# Side-chain edits to a minibinder against DnaJ homolog subfamily C member 24

Target, DnaJ homolog subfamily C member 24: MMAFEQIPKKDWYSILGADPSASMSDLKQKYQKLILLYHPDKQSADVPAGTVEECIQKFIEIDQAWKILGNEETKKEYDLQRQEGDLRNTGPVDAQVYLEEMCWNEDDHTFSLSCRCGGKYSVSKDEAEEVTLISCDTCSLIIELLHYG

Starting minibinder: SLMERVMELIRLVMRRTYERIRQILRRAYRELKKASKRSRRYIIRRAMRLIRNALREAMRNIRKLLAILSPQ

All structures and binding outcomes here were predicted by computation, and none was measured in an experiment.

## 1. L9I + N61L

With L9I + N61L, computed binding went down sharply, and the starting design remained the incumbent. Binder Leu9, in helix 1, had rested against target Glu84 and Leu87, and binder Asn61, in helix 2, against the same leucine. The variant could not be placed reliably on the target, so its contacts were unknown and neither edit could be singled out.

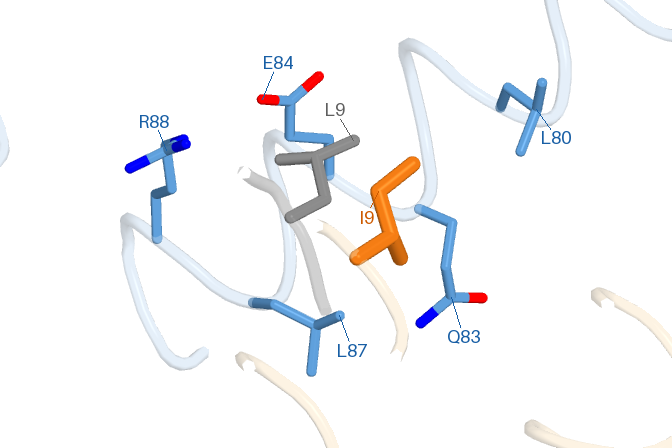
L9I beside target Glu84 and Leu87, with the old side chain gray, the new one orange and target residues blue. The close-ups each come from a single predicted structure, whose polar contacts are dashed; the discussion ignores those that don't recur across predictions.

## 2. R5G + L65Q

R5G + L65Q made the modelled interface deteriorate severely. Binder Arg5 had formed a salt bridge with target Glu77 and lain against Leu80, while binder Leu65 had met target Gln83 and Leu87. No dependable binding arrangement emerged. Removing an ion pair, placing flexible glycine in a helix and making a nonpolar contact polar could each have contributed.

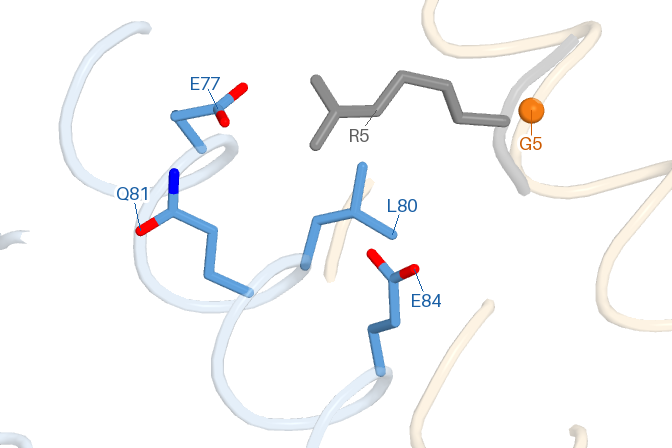
R5G near target Glu77 and Leu80, with the variant superimposed on the earlier design's pose.

## 3. R16Y + L50I + S70R

Computed binding went up with R16Y + L50I + S70R, and this variant became the incumbent. In helix 1, binder Arg16 had hydrogen-bonded to the backbone of target Leu87; Tyr16 instead lay against target Gly91 and Pro92, a loop surface suited to a flat ring. In helix 2, binder Leu50 had only grazed target Thr138, whereas Ile50 fitted against target Thr138, Cys139 and Ser140. Binder loop residue 70 remained peripheral.

Elsewhere, binder Arg20 gained a hydrogen bond to the target Gly91 backbone, while binder Asn61 and Leu65 left target Leu87. Closer engagement of the target loops probably explained the gain, though no edit was isolated.

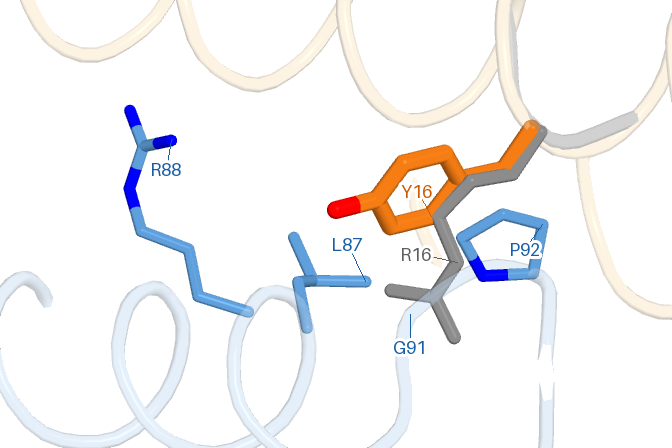
R16Y beside target Leu87, Gly91 and Pro92, with the old binder superimposed on the new pose.

## 4. E19I + Q23A

The modelled interface improved with E19I + Q23A, and both helix 1 edits were carried forward. Binder Glu19 had only skirted target Pro92, Leu133 and Ile142, whereas Ile19 settled on the proline. Binder Ala23 gave up most of the contact that glutamine had made with target Leu133 and Ile142. Binder Arg20 left target Ser140, reached Ile142 and added a hydrogen bond to the Pro92 backbone. Less polar side chains may have suited this hydrophobic patch while leaving the arginine room.

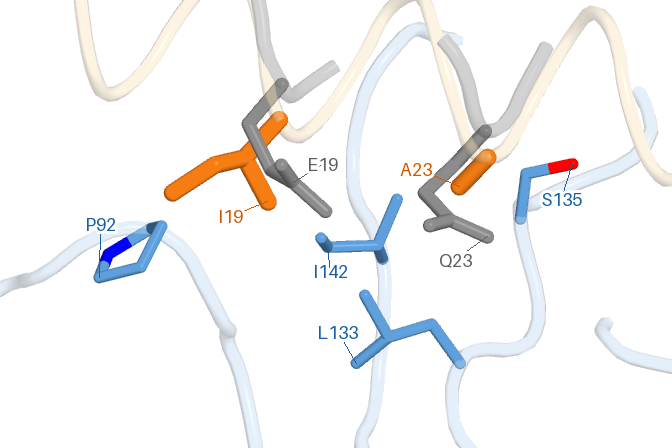
E19I and Q23A facing target Pro92, Leu133, Ser135 and Ile142.

## 5. I24E + R27Q

I24E + R27Q sent computed binding down, and the incumbent stood. Binder Ile24 had made little contact, while binder Arg27 had bonded to the target Ser135 backbone and leaned on Asp137. Both new residues hydrogen-bonded to target Ser135, but position 27 lost target Asp137, and binder Ile50 lost target Cys139. The extra bonds may not have repaid the cost of bringing a carboxylate toward an acidic loop.

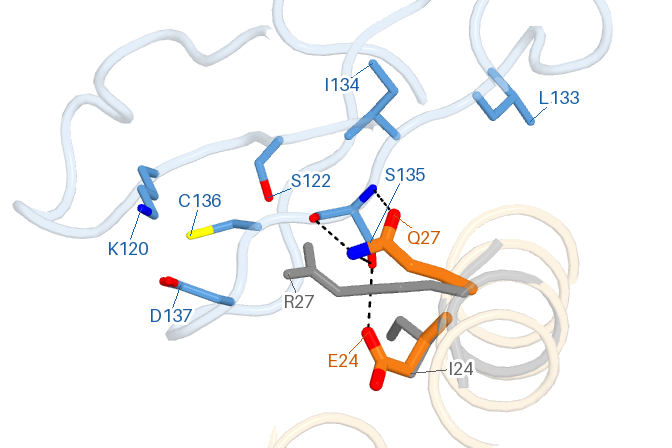
I24E and R27Q near target Ser135 and Asp137.

## 6. Y16L + R27K + I68M

Under Y16L + R27K + I68M, the modelled interface deteriorated greatly. Binder Leu16 still met target Gly91 and Pro92, but without a ring. Binder Lys27 touched target Ser135 yet lacked arginine's backbone bond and its contact with target Asp137. Binder Met68 kept target Asp79 and Leu80 but lost Lys76. Binder Arg20 also lost its bond to target Pro92, so several small losses may have accumulated.

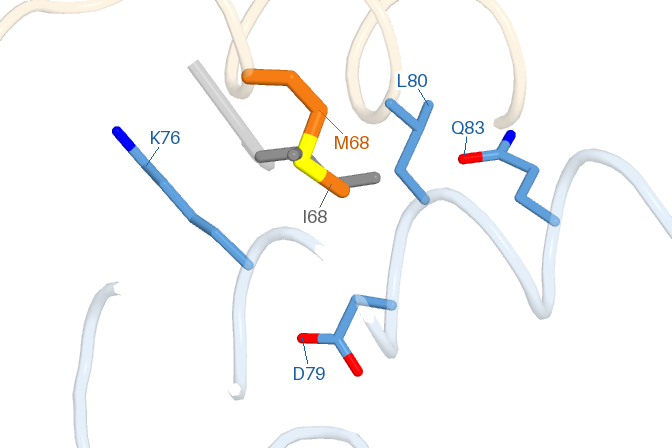
I68M among target Lys76, Asp79, Leu80 and Gln83.

## 7. R27Q + K64F + R70T

R27Q + K64F + R70T left computed binding essentially unchanged and was not adopted. Binder Gln27 again exchanged target Asp137 for closer bonding to Ser135. Binder Phe64 spread over target Pro20, Asp79 and Gln83, where lysine had only brushed the glutamine. Binder Thr70 lacked the backbone hydrogen bond that Arg70 made to target Lys76 in the incumbent. Gains and losses plausibly cancelled. The result also cast suspicion on I24E in variant 5, without isolating it.

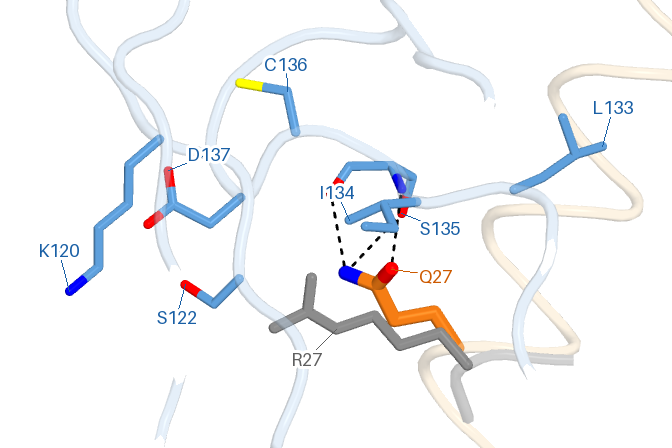
R27Q alongside target Leu133, Ser135 and Asp137.

## 8. Y16T + A54Y

Computed binding went down steeply with Y16T + A54Y. Binder Thr16 lost target Gly91 and Pro92 and scarcely reached Ile142. Binder Tyr54 found no stable partner, although alanine had sat near target Ser140. The binder shifted, and its Ile19 and Arg20 lost contacts with target Pro92 and Gly91, respectively. Either the short, branched threonine or the bulky new tyrosine could have unseated it.

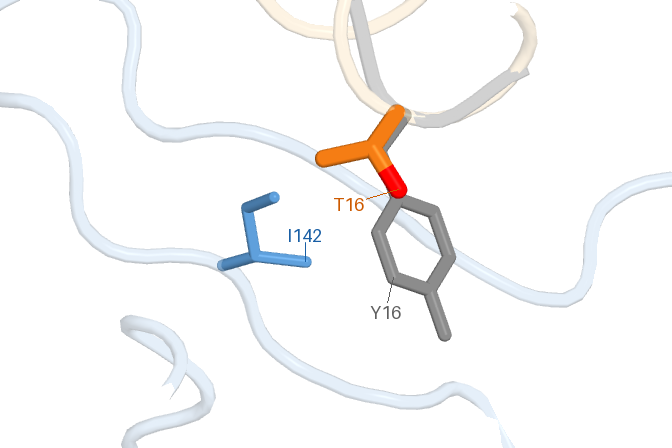
Y16T near target Ile142, with the old binder overlaid on the new pose.

## 9. Y16R + R20K

With Y16R + R20K, the modelled interface deteriorated. Binder Arg16 stayed against target Gly91 and Pro92 and recovered its bond to the Leu87 backbone. Binder Lys20, however, merely rested on target Pro92, without arginine's backbone hydrogen bonds or its contact with target Ile142. A guanidinium group can bridge neighbouring carbonyls more readily than lysine's amine, making position 20 a plausible but unproven source of the loss.

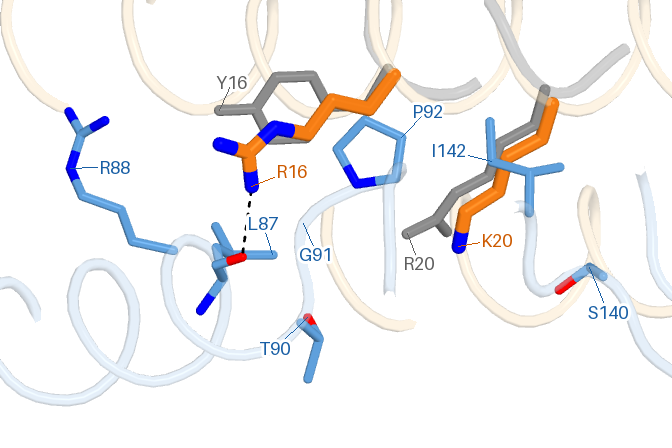
Y16R and R20K around target Leu87, Gly91, Pro92 and Ile142.

## 10. E8D + I24L

After E8D + I24L, computed binding went down. Binder Glu8 had formed a salt bridge with target Arg88, which the shorter Asp8 did not maintain. Binder Leu24, like isoleucine, made only glancing contact with target Ser135, and binder Arg30 lost target Val131. The broken ion pair was the clearest change, but the contacts did not establish it as the cause.

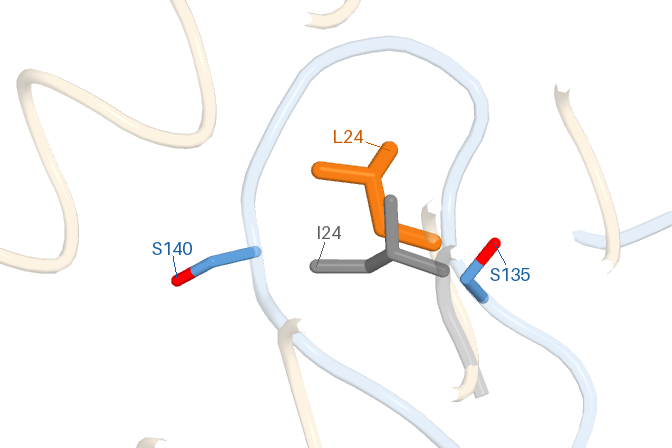
I24L near target Ser135 and Ser140.

## 11. I68W + Q72V

The modelled interface held roughly level with I68W + Q72V, so the incumbent was retained. Binder Trp68 preserved isoleucine's contacts with target Lys76, Asp79 and Leu80 and added a hydrogen bond to Gln83. At the binder's tip, Val72 lost glutamine's contact with target Glu72 and its bond to target Lys75. Position 68 apparently had room for a large ring, though any benefit may have been offset at the terminus.

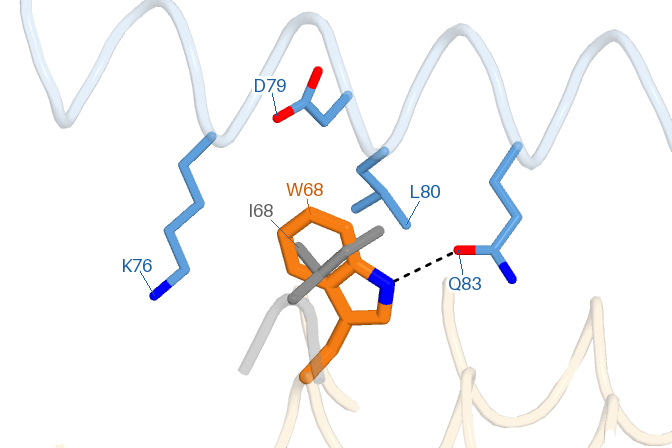
I68W against target Lys76, Asp79, Leu80 and Gln83.

## 12. E8K + L9I

E8K + L9I made no appreciable difference to computed binding, and neither edit was kept. Binder Lys8 lost the salt bridge to target Arg88. Binder Ile9 retained target Leu80 and Glu84 but not Leu87, while binder Val6 gained contact with target Leu80. The salt bridge therefore seemed dispensable, weakening it as an explanation for variant 10. L9I was tolerated here, suggesting that the outcome of variant 1 depended on N61L or on the starting background.

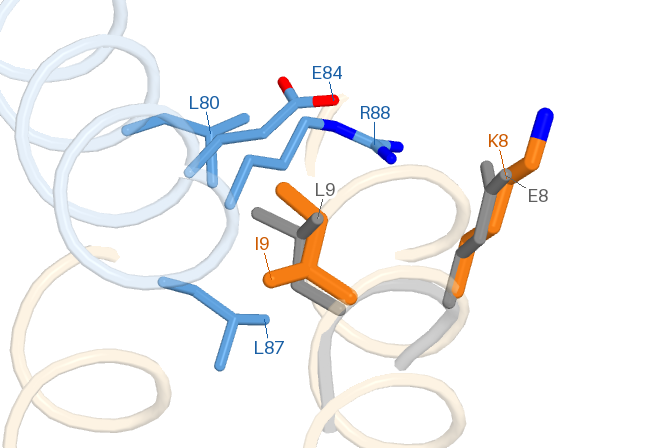
E8K and L9I opposite target Leu80, Glu84, Leu87 and Arg88.

## 13. A23M + K34S

A23M + K34S caused the modelled interface to deteriorate. Binder Met23 covered target Leu133, Ile134, Ser135 and Ile142, a surface alanine had hardly reached. Binder Ser34 lost lysine's salt bridge to target Glu127, and binder Arg20 and Arg49 lost bonds to the backbones of target Pro92 and Thr138, respectively. The added bulk apparently did not compensate for these polar contacts and may have disturbed some.

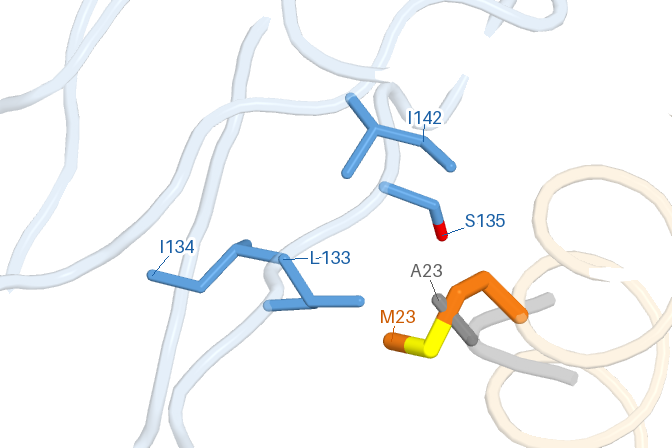
A23M over target Leu133, Ile134, Ser135 and Ile142.

## 14. N53M + R60E

With N53M + R60E, computed binding went up, and the variant became the incumbent. Neither original helix 2 residue had held a lasting contact with the target. Binder Met53 now reached target Cys139, a good match for its flexible, nonpolar side chain, while binder Glu60 remained unengaged and binder Leu9 lost target Leu87. The methionine contact offered the simplest explanation, but a charge effect from R60E could not be excluded.

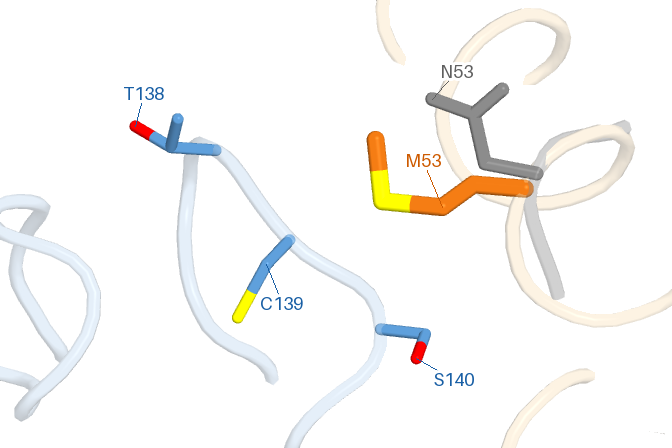
N53M beside target Thr138, Cys139 and Ser140.

## 15. R46Q + I50V

The modelled interface deteriorated drastically with R46Q + I50V. Binder Gln46 lost arginine's faint contact with target Asp137. Binder Ile50 had nestled against target Asp137, Thr138 and Ser140, whereas the smaller Val50 only skimmed the threonine. The binder moved, and its Tyr16, Ile19 and Arg20 each lost a contact with target Gly91 or Pro92. Reduced packing, weaker attraction to the aspartate, or both may have loosened an anchor for the wider interface.

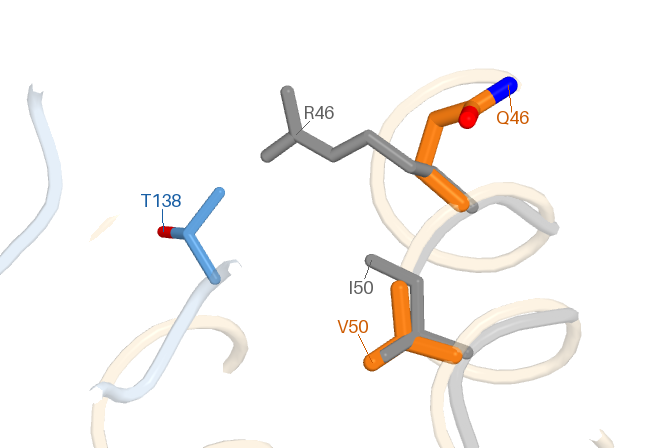
R46Q and I50V near target Thr138, with the old binder overlaid on the new pose.

## 16. L12Y + P71Q

Computed binding went down with L12Y + P71Q. Binder Tyr12 kept leucine's contact with target Arg88 and added Leu87. Binder Gln71, replacing a largely unengaged loop proline, lay against target Lys76 and hydrogen-bonded to Asp79. These local gains did not explain the decline, although binder Ile50 did lose target Ser140.

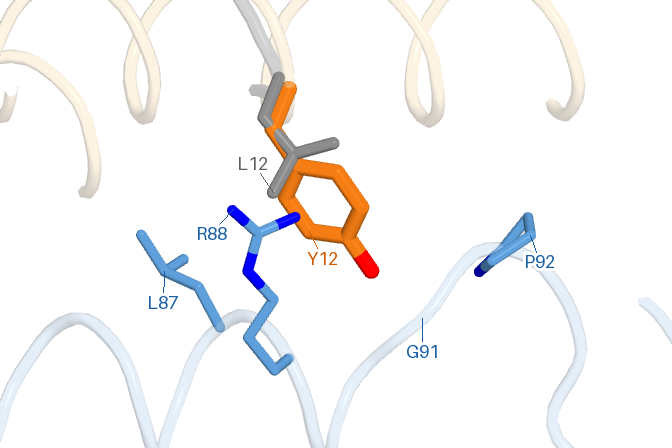
L12Y next to target Leu87 and Arg88.

## 17. V6I + L9V

V6I + L9V left the modelled interface about as it was, and the incumbent stayed. Binder Ile6 pressed against target Leu80, which valine had only grazed. Binder Val9 kept leucine's contacts with target Leu80 and Glu84, while binder Lys64 lost target Gln83. This stretch seemed to tolerate a modest redistribution of nonpolar bulk.

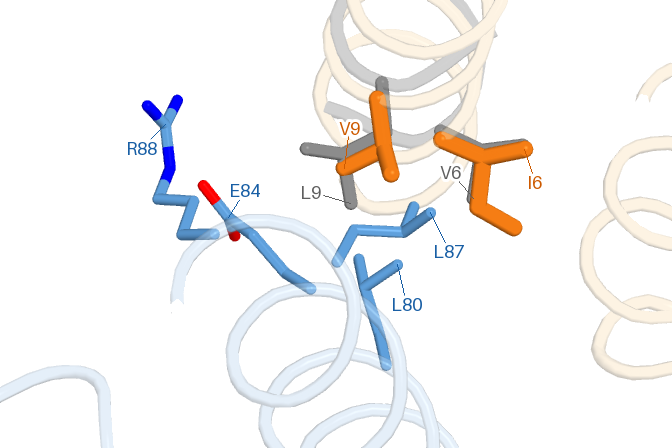
V6I and L9V facing target Leu80 and Glu84.

## The final design and what the target favored

Variant 14 was the best design overall, with computed binding far above that of the start. It carried R16Y + E19I + Q23A + L50I + N53M + R60E + S70R.

Final minibinder: SLMERVMELIRLVMRYTYIRIRAILRRAYRELKKASKRSRRYIIRRAMRIIRMALREAMENIRKLLAILRPQ

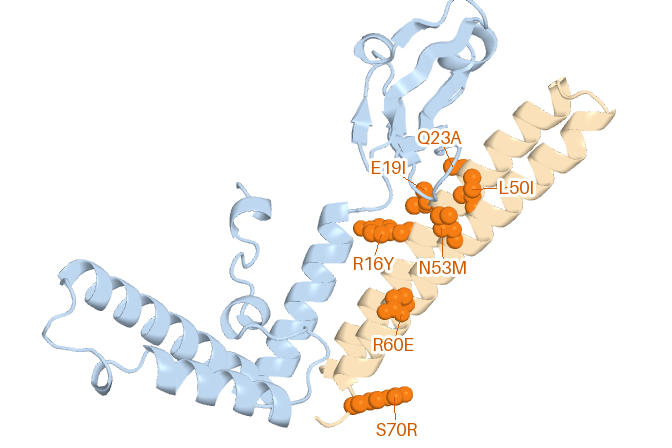
The final complex, with the target pale blue, the binder pale orange and side chains that differ from the start as orange spheres.

The predictions favored a binder that held both the target's Gly91–Pro92 loop and its Asp137–Ser140 loop. At the first, they favored aromatic Tyr16, nonpolar Ile19 and backbone-bonding Arg20 on the binder, with small Ala23 nearby. At the second, they favored the binder's nonpolar Ile50 and Met53, supported by hydrogen bonds from its Arg27 and Arg49 to the target backbone.

Binder Leu9, Leu12, Val13, Leu65 and Ile68 supplied nonpolar cover along the target helix from Lys76 to Arg88, with some latitude at positions 9 and 68. Positive charges flanked the interface: binder Arg5 paired with target Glu77, and binder Arg30 and Lys34 with target Glu127.

Because edits came in groups, the cautions for single positions remained inferences. The predictions disfavored variants that removed the ring at binder position 16, put lysine at 20 or 27, shrank 50, enlarged 23 or 54, placed an acid at 24, made 65 polar, or removed the positive charge at 5, 34 or 46. Extra contacts often brought no predicted benefit when existing ones at the target loops were lost.